Nanobody variants against a UPF0033 domain-containing protein

The starting design is a 126-residue nanobody (VHH) that lays its CDR3 alongside a strand of its target, a UPF0033 domain-containing protein from Actinomycetota. All structures and outcomes described here are computed predictions, untested by experiment.

Target sequence: MTDAPTGREVAVEVDASGMSCPMPVIELAKAVEGVAVGQIVRLLATDPAAKVDVPVWCRMQRQELTGQVERDRVWHFEVRRAH

Starting design: EVQLLESGGGEVQPGGSLRLSCAASGFTISDYAMSWYRQAPGKQREWVSTIRSDGRRYYAESVKGRFTISRDNAKNTLYLQMSSLRAEDTAVYYCAATEPRGNYTIINNEGYVDYWGQGTLVTVKP

Structure prediction before any mutation:
Amino acid sequence: MTDAPTGREVAVEVDASGMSCPMPVIELAKAVEGVAVGQIVRLLATDPAAKVDVPVWCRMQRQELTGQVERDRVWHFEVRRAH
Amino acid sequence: EVQLLESGGGEVQPGGSLRLSCAASGFTISDYAMSWYRQAPGKQREWVSTIRSDGRRYYAESVKGRFTISRDNAKNTLYLQMSSLRAEDTAVYYCAATEPRGNYTIINNEGYVDYWGQGTLVTVKP
């Protein structure tokens, strides 16, 4: 029942379930600005576009995508603020 | 006036158990993310556990499997059941509450904590 990542704990979780592109990435960007460098944001999304959009956003913004898993048709992304 | 009042701290032998309580007033705990933090002497305060408004629970790796966070909404009280206690668990334990932020849940970011309790001391003796 625990969602904490191994060795690095999630600081903020953002539920973007039911939101369509581009809203999950907009919500992710807001949350990343709200955490300290090194902290992790977990984003929950159901729009299939997020599977492409989140990794692309991380590469373009030079943030670290540290995890991605689908559970019960919800994608869980873990993004560490690098800067 | 919002208040968080911790109790249940004390001295215990290694391997022992304690249950901490945090009685809340001035707000409904089931609407908040409720957390425990701790501060050992000479160290920075660290996150221990969070229970979200929807009941999902999160634990620091150092306490996973030994501590259980829970709440009793009718009593407006947060609990931390601690078992298999070790010397490194010696600390002042703080109850913390974080206001809802829409679809954002603060799990482990003490800078966002809105209300703190006074703390209760847990000492694990040799």

Numbering is sequential along each chain and follows no antibody scheme. Binder Asn103, Thr105, Ile107 and Asn108 form backbone hydrogen bonds with the target segment from Ala11 to Asp15. Binder Ile106 and Ile107 rest against target Val12 and Val10, respectively, while Tyr104 and Tyr112 of the binder reach the neighbouring helix. Outside CDR3, binder Arg52 forms a salt bridge with target Glu13, and framework residues Trp47 and Glu61 meet target Glu9.

1. The N108I/N109I mutant, modelled with the target, appears to be a far weaker binder than the starting design. Originally, the backbone of binder Asn108 hydrogen-bonds to target Ala11 and Gln39, while binder Asn109 only grazes target Ala11, Gly34, Val35 and Gln39. The mutant cannot be placed reliably, and this comparison does not separate the two CDR3 mutations. The starting design is kept.

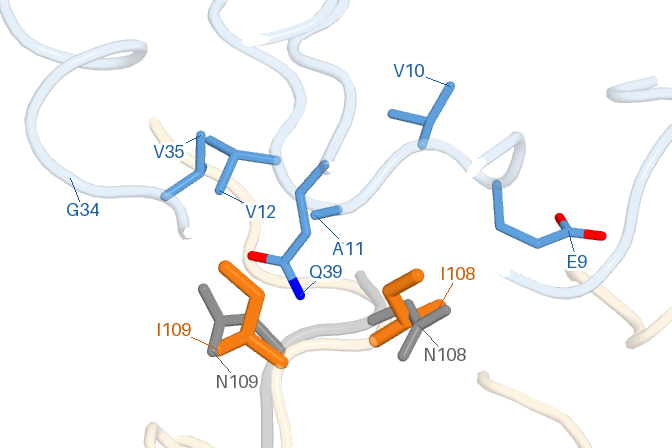
N108I/N109I near target Ala11, Val35 and Gln39, with old side chains in gray, new ones in orange and target residues in blue. These views use one predicted model apiece and draw its polar contacts as dashes; some don't hold up in repeat predictions, and the text doesn't count them.

2. Consider R57A, which is predicted to leave binding about the same. Neither arginine nor alanine at this CDR2 position keeps a contact with the target, so the long, charged side chain appears dispensable. The mutation is not carried forward.

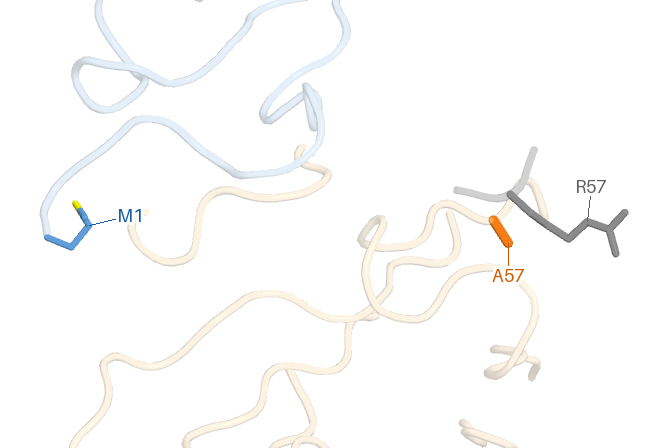
R57A in the binder, shown with target Met1.

3. Carrying N103G, the binder is expected to bind far more weakly than the starting design, which is retained. Binder Asn103 pairs with the backbone of target Asp15, and its side chain lies against that residue and hydrogen-bonds to its backbone and to target Glu27. The mutant has no dependable pose. Glycine removes the amide and adds flexibility, which may release this end of the pairing.

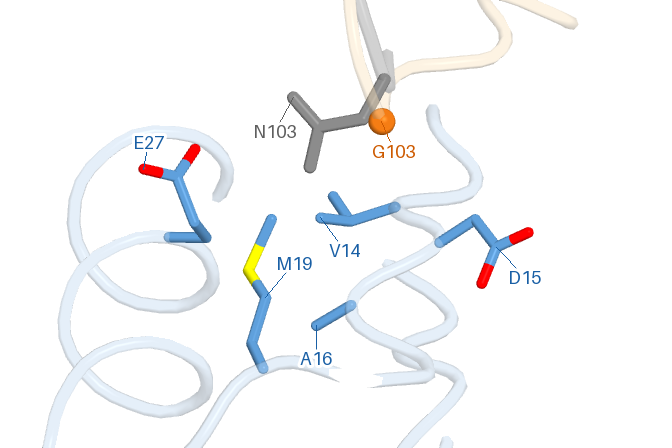
N103G beside target Val14, Asp15, Met19 and Glu27.

4. Predicted affinity after I106P stands about level with that of the starting design. Binder Ile106 packs against target Val12, whereas proline only brushes target Ala11 and Val12. A backbone hydrogen bond appears between binder Asn108 and target Val10, and this bond or the rigidity of proline may offset the lost packing. Ile106 is kept.

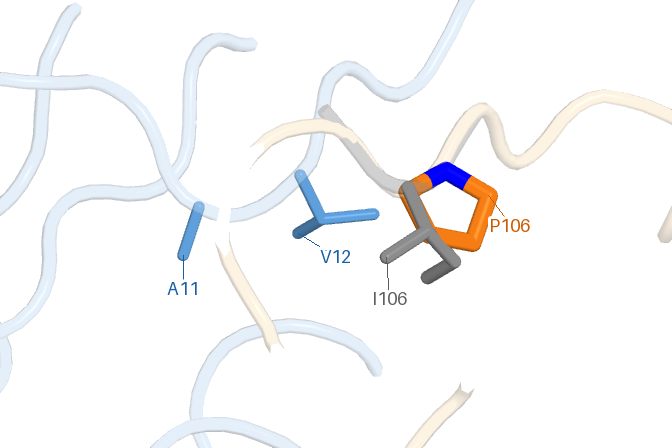
I106P next to target Ala11 and Val12.

5. Compared with the starting design, N103K/N109D produces far looser predicted binding and is set aside. No reliable complex emerges. Lysine replaces the amide that bonded to target Asp15 and Glu27, while aspartate brings a charge near the nonpolar target residues Ala11 and Val35. Either change, or both, could be responsible.

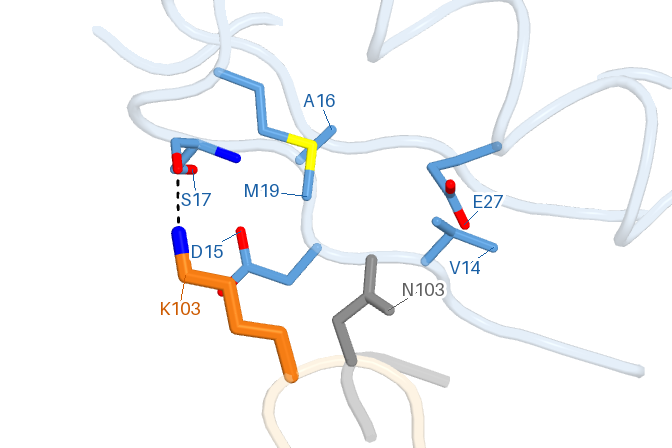
The N103K site of the double mutant, with target Asp15, Ser17, Met19 and Glu27.

6. Engineered into the starting design, N108W greatly loosens modelled binding and is not kept. Binder Asn108 held target Ala11 and Gln39 through its backbone, and the mutant finds no convincing placement. A bulky indole may not fit where the chains approach so closely. Position 108 is therefore sensitive on its own, which could also account for mutant 1.

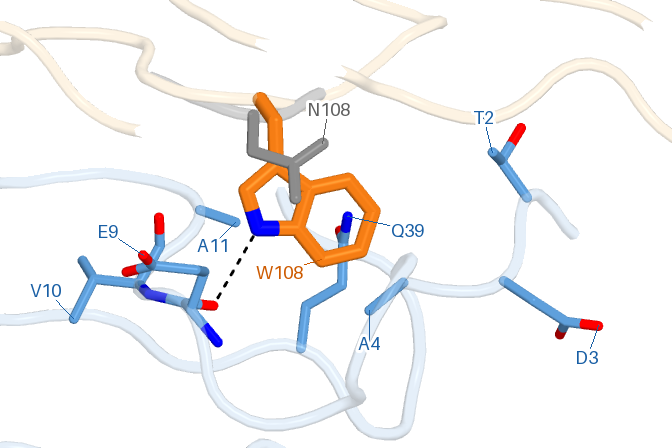
N108W with target residues including Glu9, Val10, Ala11 and Gln39.

7. The Y104F/N109I mutant, modelled with the target, appears to be a far stronger binder and becomes the best design so far. Binder Tyr104 lay against target Val14 and Ala31 and hydrogen-bonded to target Glu27. Phenylalanine gives up that bonding but keeps the packing between strand and helix, extending it to target Lys30. Binder Ile109 settles against target Ala11 and Val35, which asparagine only skimmed. Nearby, binder Ile107 and Asn108 gain packing with target Ala11, although Asn108 loses its backbone bonds to target Ala11 and Gln39, and binder Arg56 approaches the like-charged target Arg42. Better burial of nonpolar surface plausibly outweighs these costs, but this mutant cannot apportion the gain between its mutations.

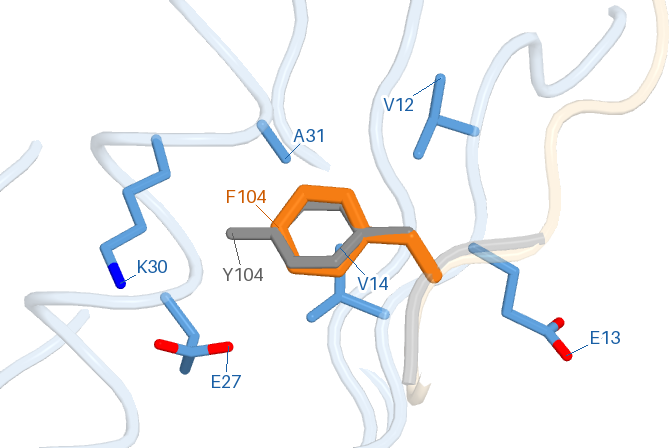
The Y104F site of the double mutant, with target Val14, Glu27, Lys30 and Ala31.

8. Consider Y58G, which is predicted to bind far less well than the best design so far. In CDR2, Tyr58 lightly contacts target Glu13 and Arg42, whereas glycine makes only a glancing contact with target Glu9. Binder Asn108 gains a hydrogen bond to target Gln39, but binder Arg52 now lies near target Arg42. The ring may help organize this charged patch despite its modest direct contact. Tyr58 stays.

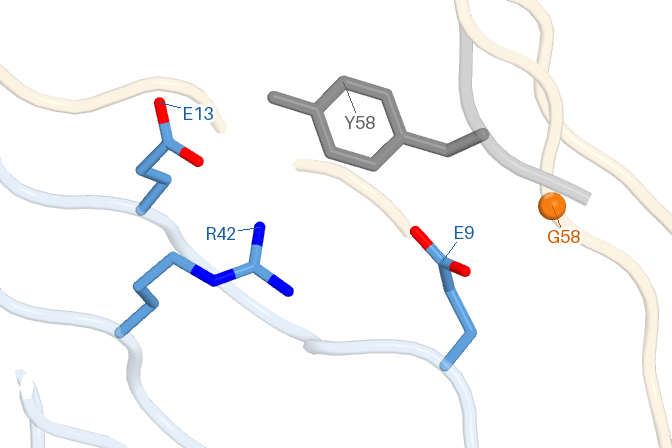
Y58G with target Glu9, Glu13 and Arg42.

9. Carrying I109T, the binder forms a far weaker predicted interaction than the best design so far. Threonine keeps the packing against target Val35, loses that against target Ala11 and hydrogen-bonds to target Gln39. Binder Asn108 also gains hydrogen bonds to target Ala11 and Gln39, while binder Arg52 and Arg56 lose salt bridges with target Glu13. The added bonds apparently cannot replace the lost packing and charge pairing. Ile109 is retained, and the result suggests that it contributed to the gain in mutant 7.

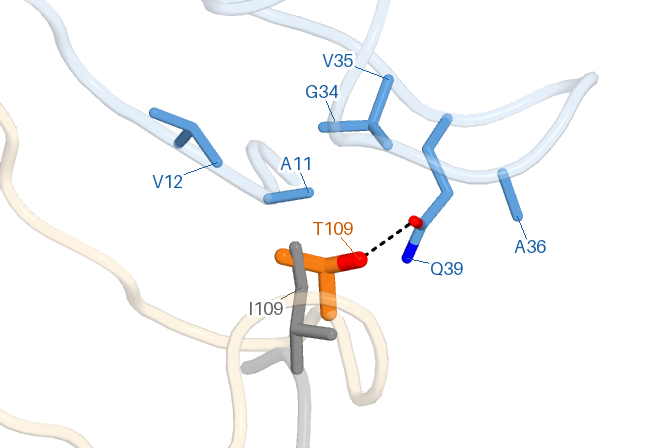
I109T among target Ala11, Gly34, Val35 and Gln39.

10. Computed affinity after Y112F falls below that of the best design so far, so tyrosine is kept. Both rings at this CDR3 position make only marginal contact with target Gly34. The hydroxyl seems useful, although these contacts do not show why.

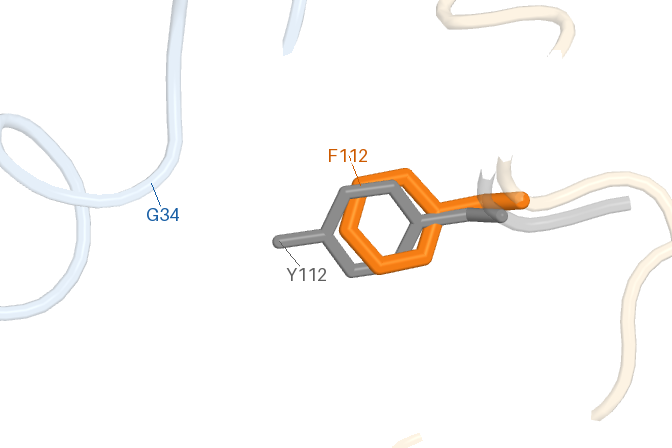
Y112F beside target Gly34.

11. Relative to the best design so far, N103F produces far looser predicted binding and is dropped. The mutant cannot be positioned with confidence. Phenylalanine has no polar group to reproduce the side-chain bonds to target Asp15 and Glu27, and its bulk may also be hard to accommodate.

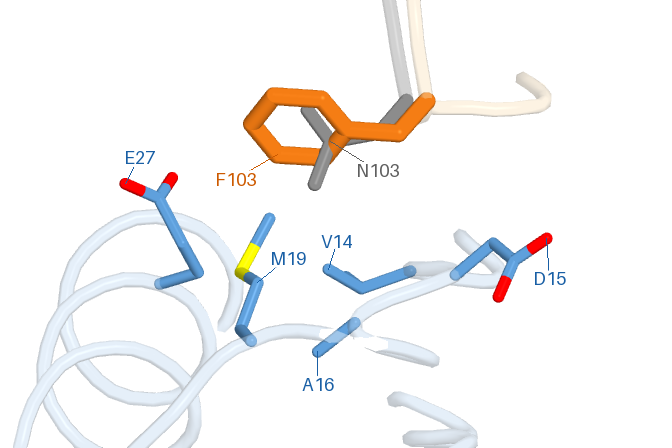
N103F near target Val14, Asp15, Met19 and Glu27.

12. Engineered into the best design so far, A33L tightens predicted binding and is carried forward with Y104F/N109I. Neither alanine nor leucine at this CDR1 position engages the target consistently, so the contacts leave the gain unexplained. The larger side chain might support the binder's own loops.

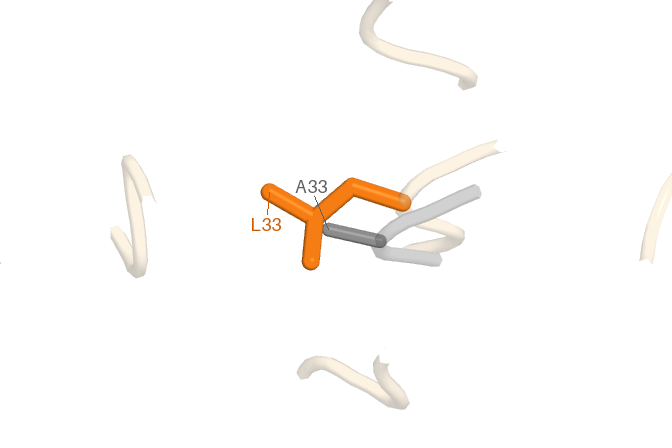
A33L in the binder, with no target residue close enough to be drawn.

13. The G55H mutant, modelled with the target, seems to bind no differently from the best design so far. This CDR2 position has no lasting target contact with either residue, which may be why the added ring is tolerated. Gly55 is retained.

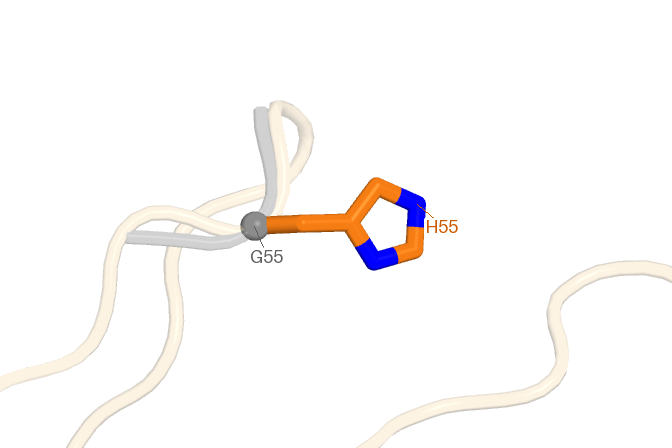
G55H in the binder, with no target residue near enough to show.

14. Consider N103I, which is expected to worsen binding greatly and is not adopted. Isoleucine preserves the backbone pairing with target Asp15 and packs against target Val14, Met19 and Glu27, but the side-chain hydrogen bonds of asparagine are gone. Binder Arg56 also moves away from target Arg42, without rescuing the result. Together with the glycine and phenylalanine mutants, this suggests that the site depends on a compact polar amide for which nonpolar packing is a poor substitute.

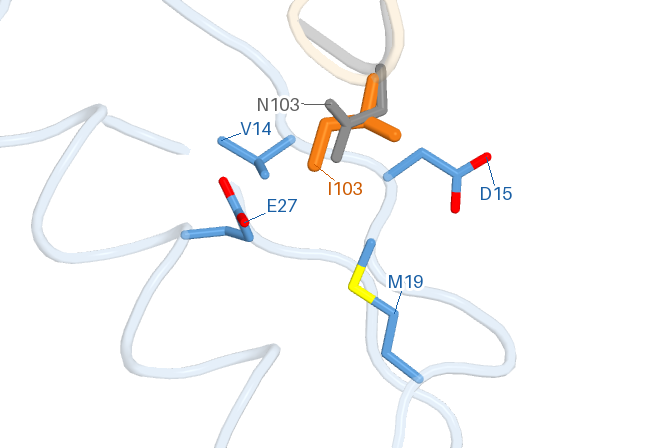
N103I with target Val14, Asp15, Met19 and Glu27.

15. Carrying E99K, the binder forms a predicted interaction that roughly matches that of the best design so far. Although it belongs to CDR3, position 99 makes no persistent target contact before or after the charge reversal, so its charge probably matters little to the interface. Glu99 is kept.

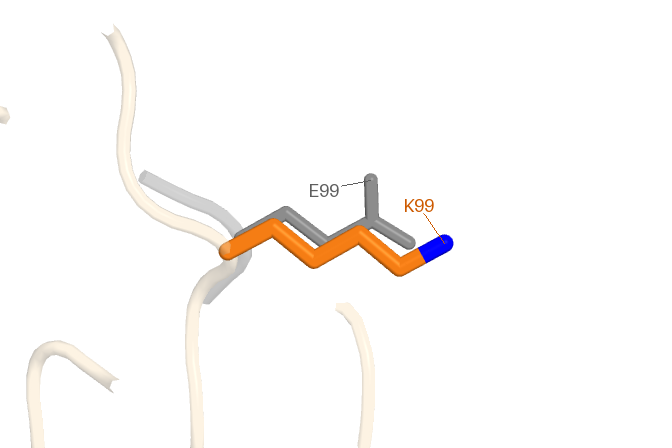
E99K in the binder, with no target residue within drawing range.

16. Predicted affinity after F104M/Y112F stands far below that of the best design so far, and neither mutation is kept. Methionine retains contact with target Val14 and Ala31 but exchanges target Lys30 for Val12. Binder Tyr112, which in the current design hydrogen-bonds to the backbone of target Gly34, gives way to a phenylalanine with no stable contact. That bond offers a possible reason for the cost of Y112F in mutant 10. Flexible methionine may also fit less well than a flat ring, but its effect is not isolated.

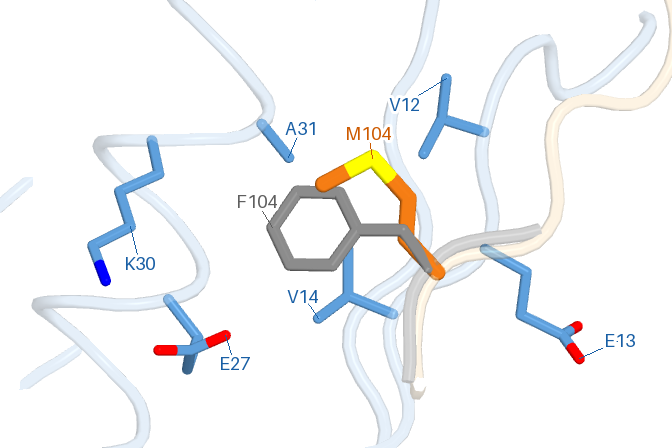
The F104M site of the double mutant, with target Val12, Val14, Lys30 and Ala31.

17. Compared with the best design so far, T105I produces looser computed binding. Isoleucine keeps the backbone pairing with target Glu13 and adds packing against it. However, binder Glu61 loses its backbone hydrogen bond to target Glu9, and binder Ile107 loses its packing with target Ala11. A larger nonpolar group beside the glutamate may shift the binder enough to disturb these more distant contacts. Thr105 stays.

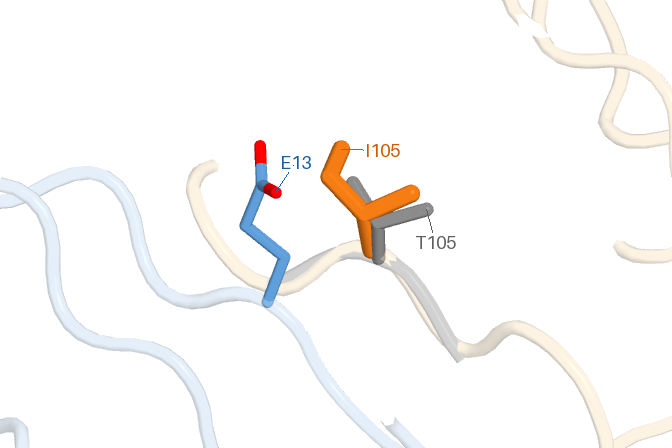
T105I next to target Glu13.

18. Engineered into the best design so far, N108L/Y112G greatly loosens predicted binding and is discarded. Beforehand, binder Asn108 hydrogen-bonds to the backbone of target Val10 and rests on target Ala11, while binder Tyr112 bonds to target Gly34. The mutant yields no trustworthy pose. Neither replacement can make a side-chain hydrogen bond, and both positions were sensitive when changed alone, so both may contribute.

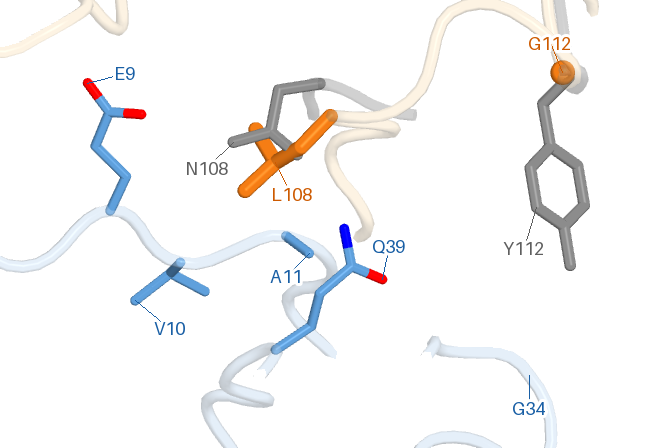
N108L/Y112G laid onto the earlier design's pose, with target Val10, Ala11, Gly34 and Gln39.

19. The I29F mutant, modelled with the target, appears to be a stronger binder than the best design so far and replaces it. Neither residue at this CDR1 position holds a contact with the target, so the interface gives no direct explanation. Altered packing within the nanobody is one possibility.

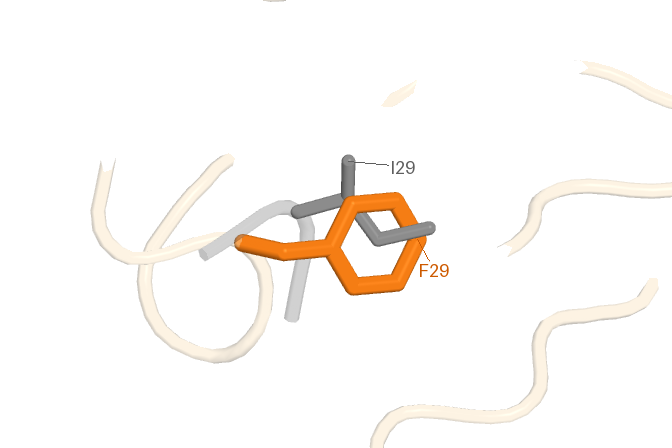
I29F in the binder, with no target residue close enough to appear.

The best design overall carries I29F/A33L/Y104F/N109I. It is predicted to bind far better than the starting design, and its interface is modelled with confidence.

Final design: EVQLLESGGGEVQPGGSLRLSCAASGFTFSDYLMSWYRQAPGKQREWVSTIRSDGRRYYAESVKGRFTISRDNAKNTLYLQMSSLRAEDTAVYYCAATEPRGNFTIINIEGYVDYWGQGTLVTVKP

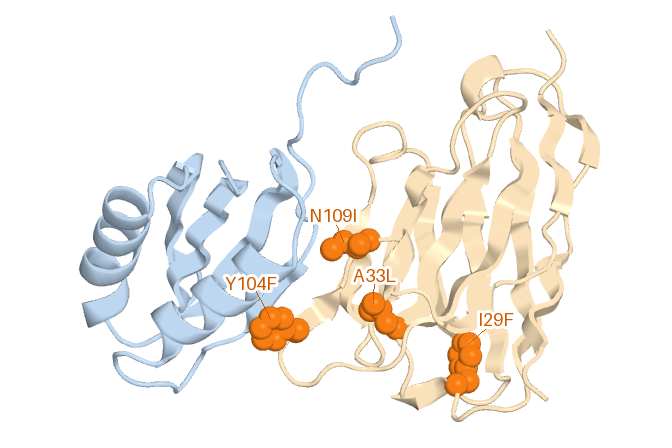
The whole final complex, with the target in pale blue, the binder in pale orange and side chains that differ from the start as orange spheres.

The predictions favour a binder whose CDR3 backbone pairs with the target from Ala11 to Asp15, with a small polar side chain at each end. Binder Asn103 bonds to target Asp15 and Glu27, and binder Asn108 to the backbone of target Val10. Between them, threonine is preferred to isoleucine at position 105, and binder Ile106 and Ile107 cover target Val10 to Val12, with proline tolerated at 106. The favoured nonpolar combination is binder Phe104, against target Val14, Lys30 and Ala31, together with binder Ile109, against target Ala11. Of these two, only position 109 is examined alone.

Around this core, the models favour keeping binder Arg52, Arg56 and Tyr58 around target Glu13, binder Trp47 and Glu61 at target Glu9, and tyrosine at binder position 112. Larger hydrophobic residues at CDR1 positions 29 and 33 help, apparently indirectly, whereas the mutations at binder positions 55, 57 and 99 make little difference. The predictions disfavour glycine or hydrophobic residues at 103, bulky nonpolar residues at 108, a small polar residue at 109, and removal of the ring at 58 or the hydroxyl at 112.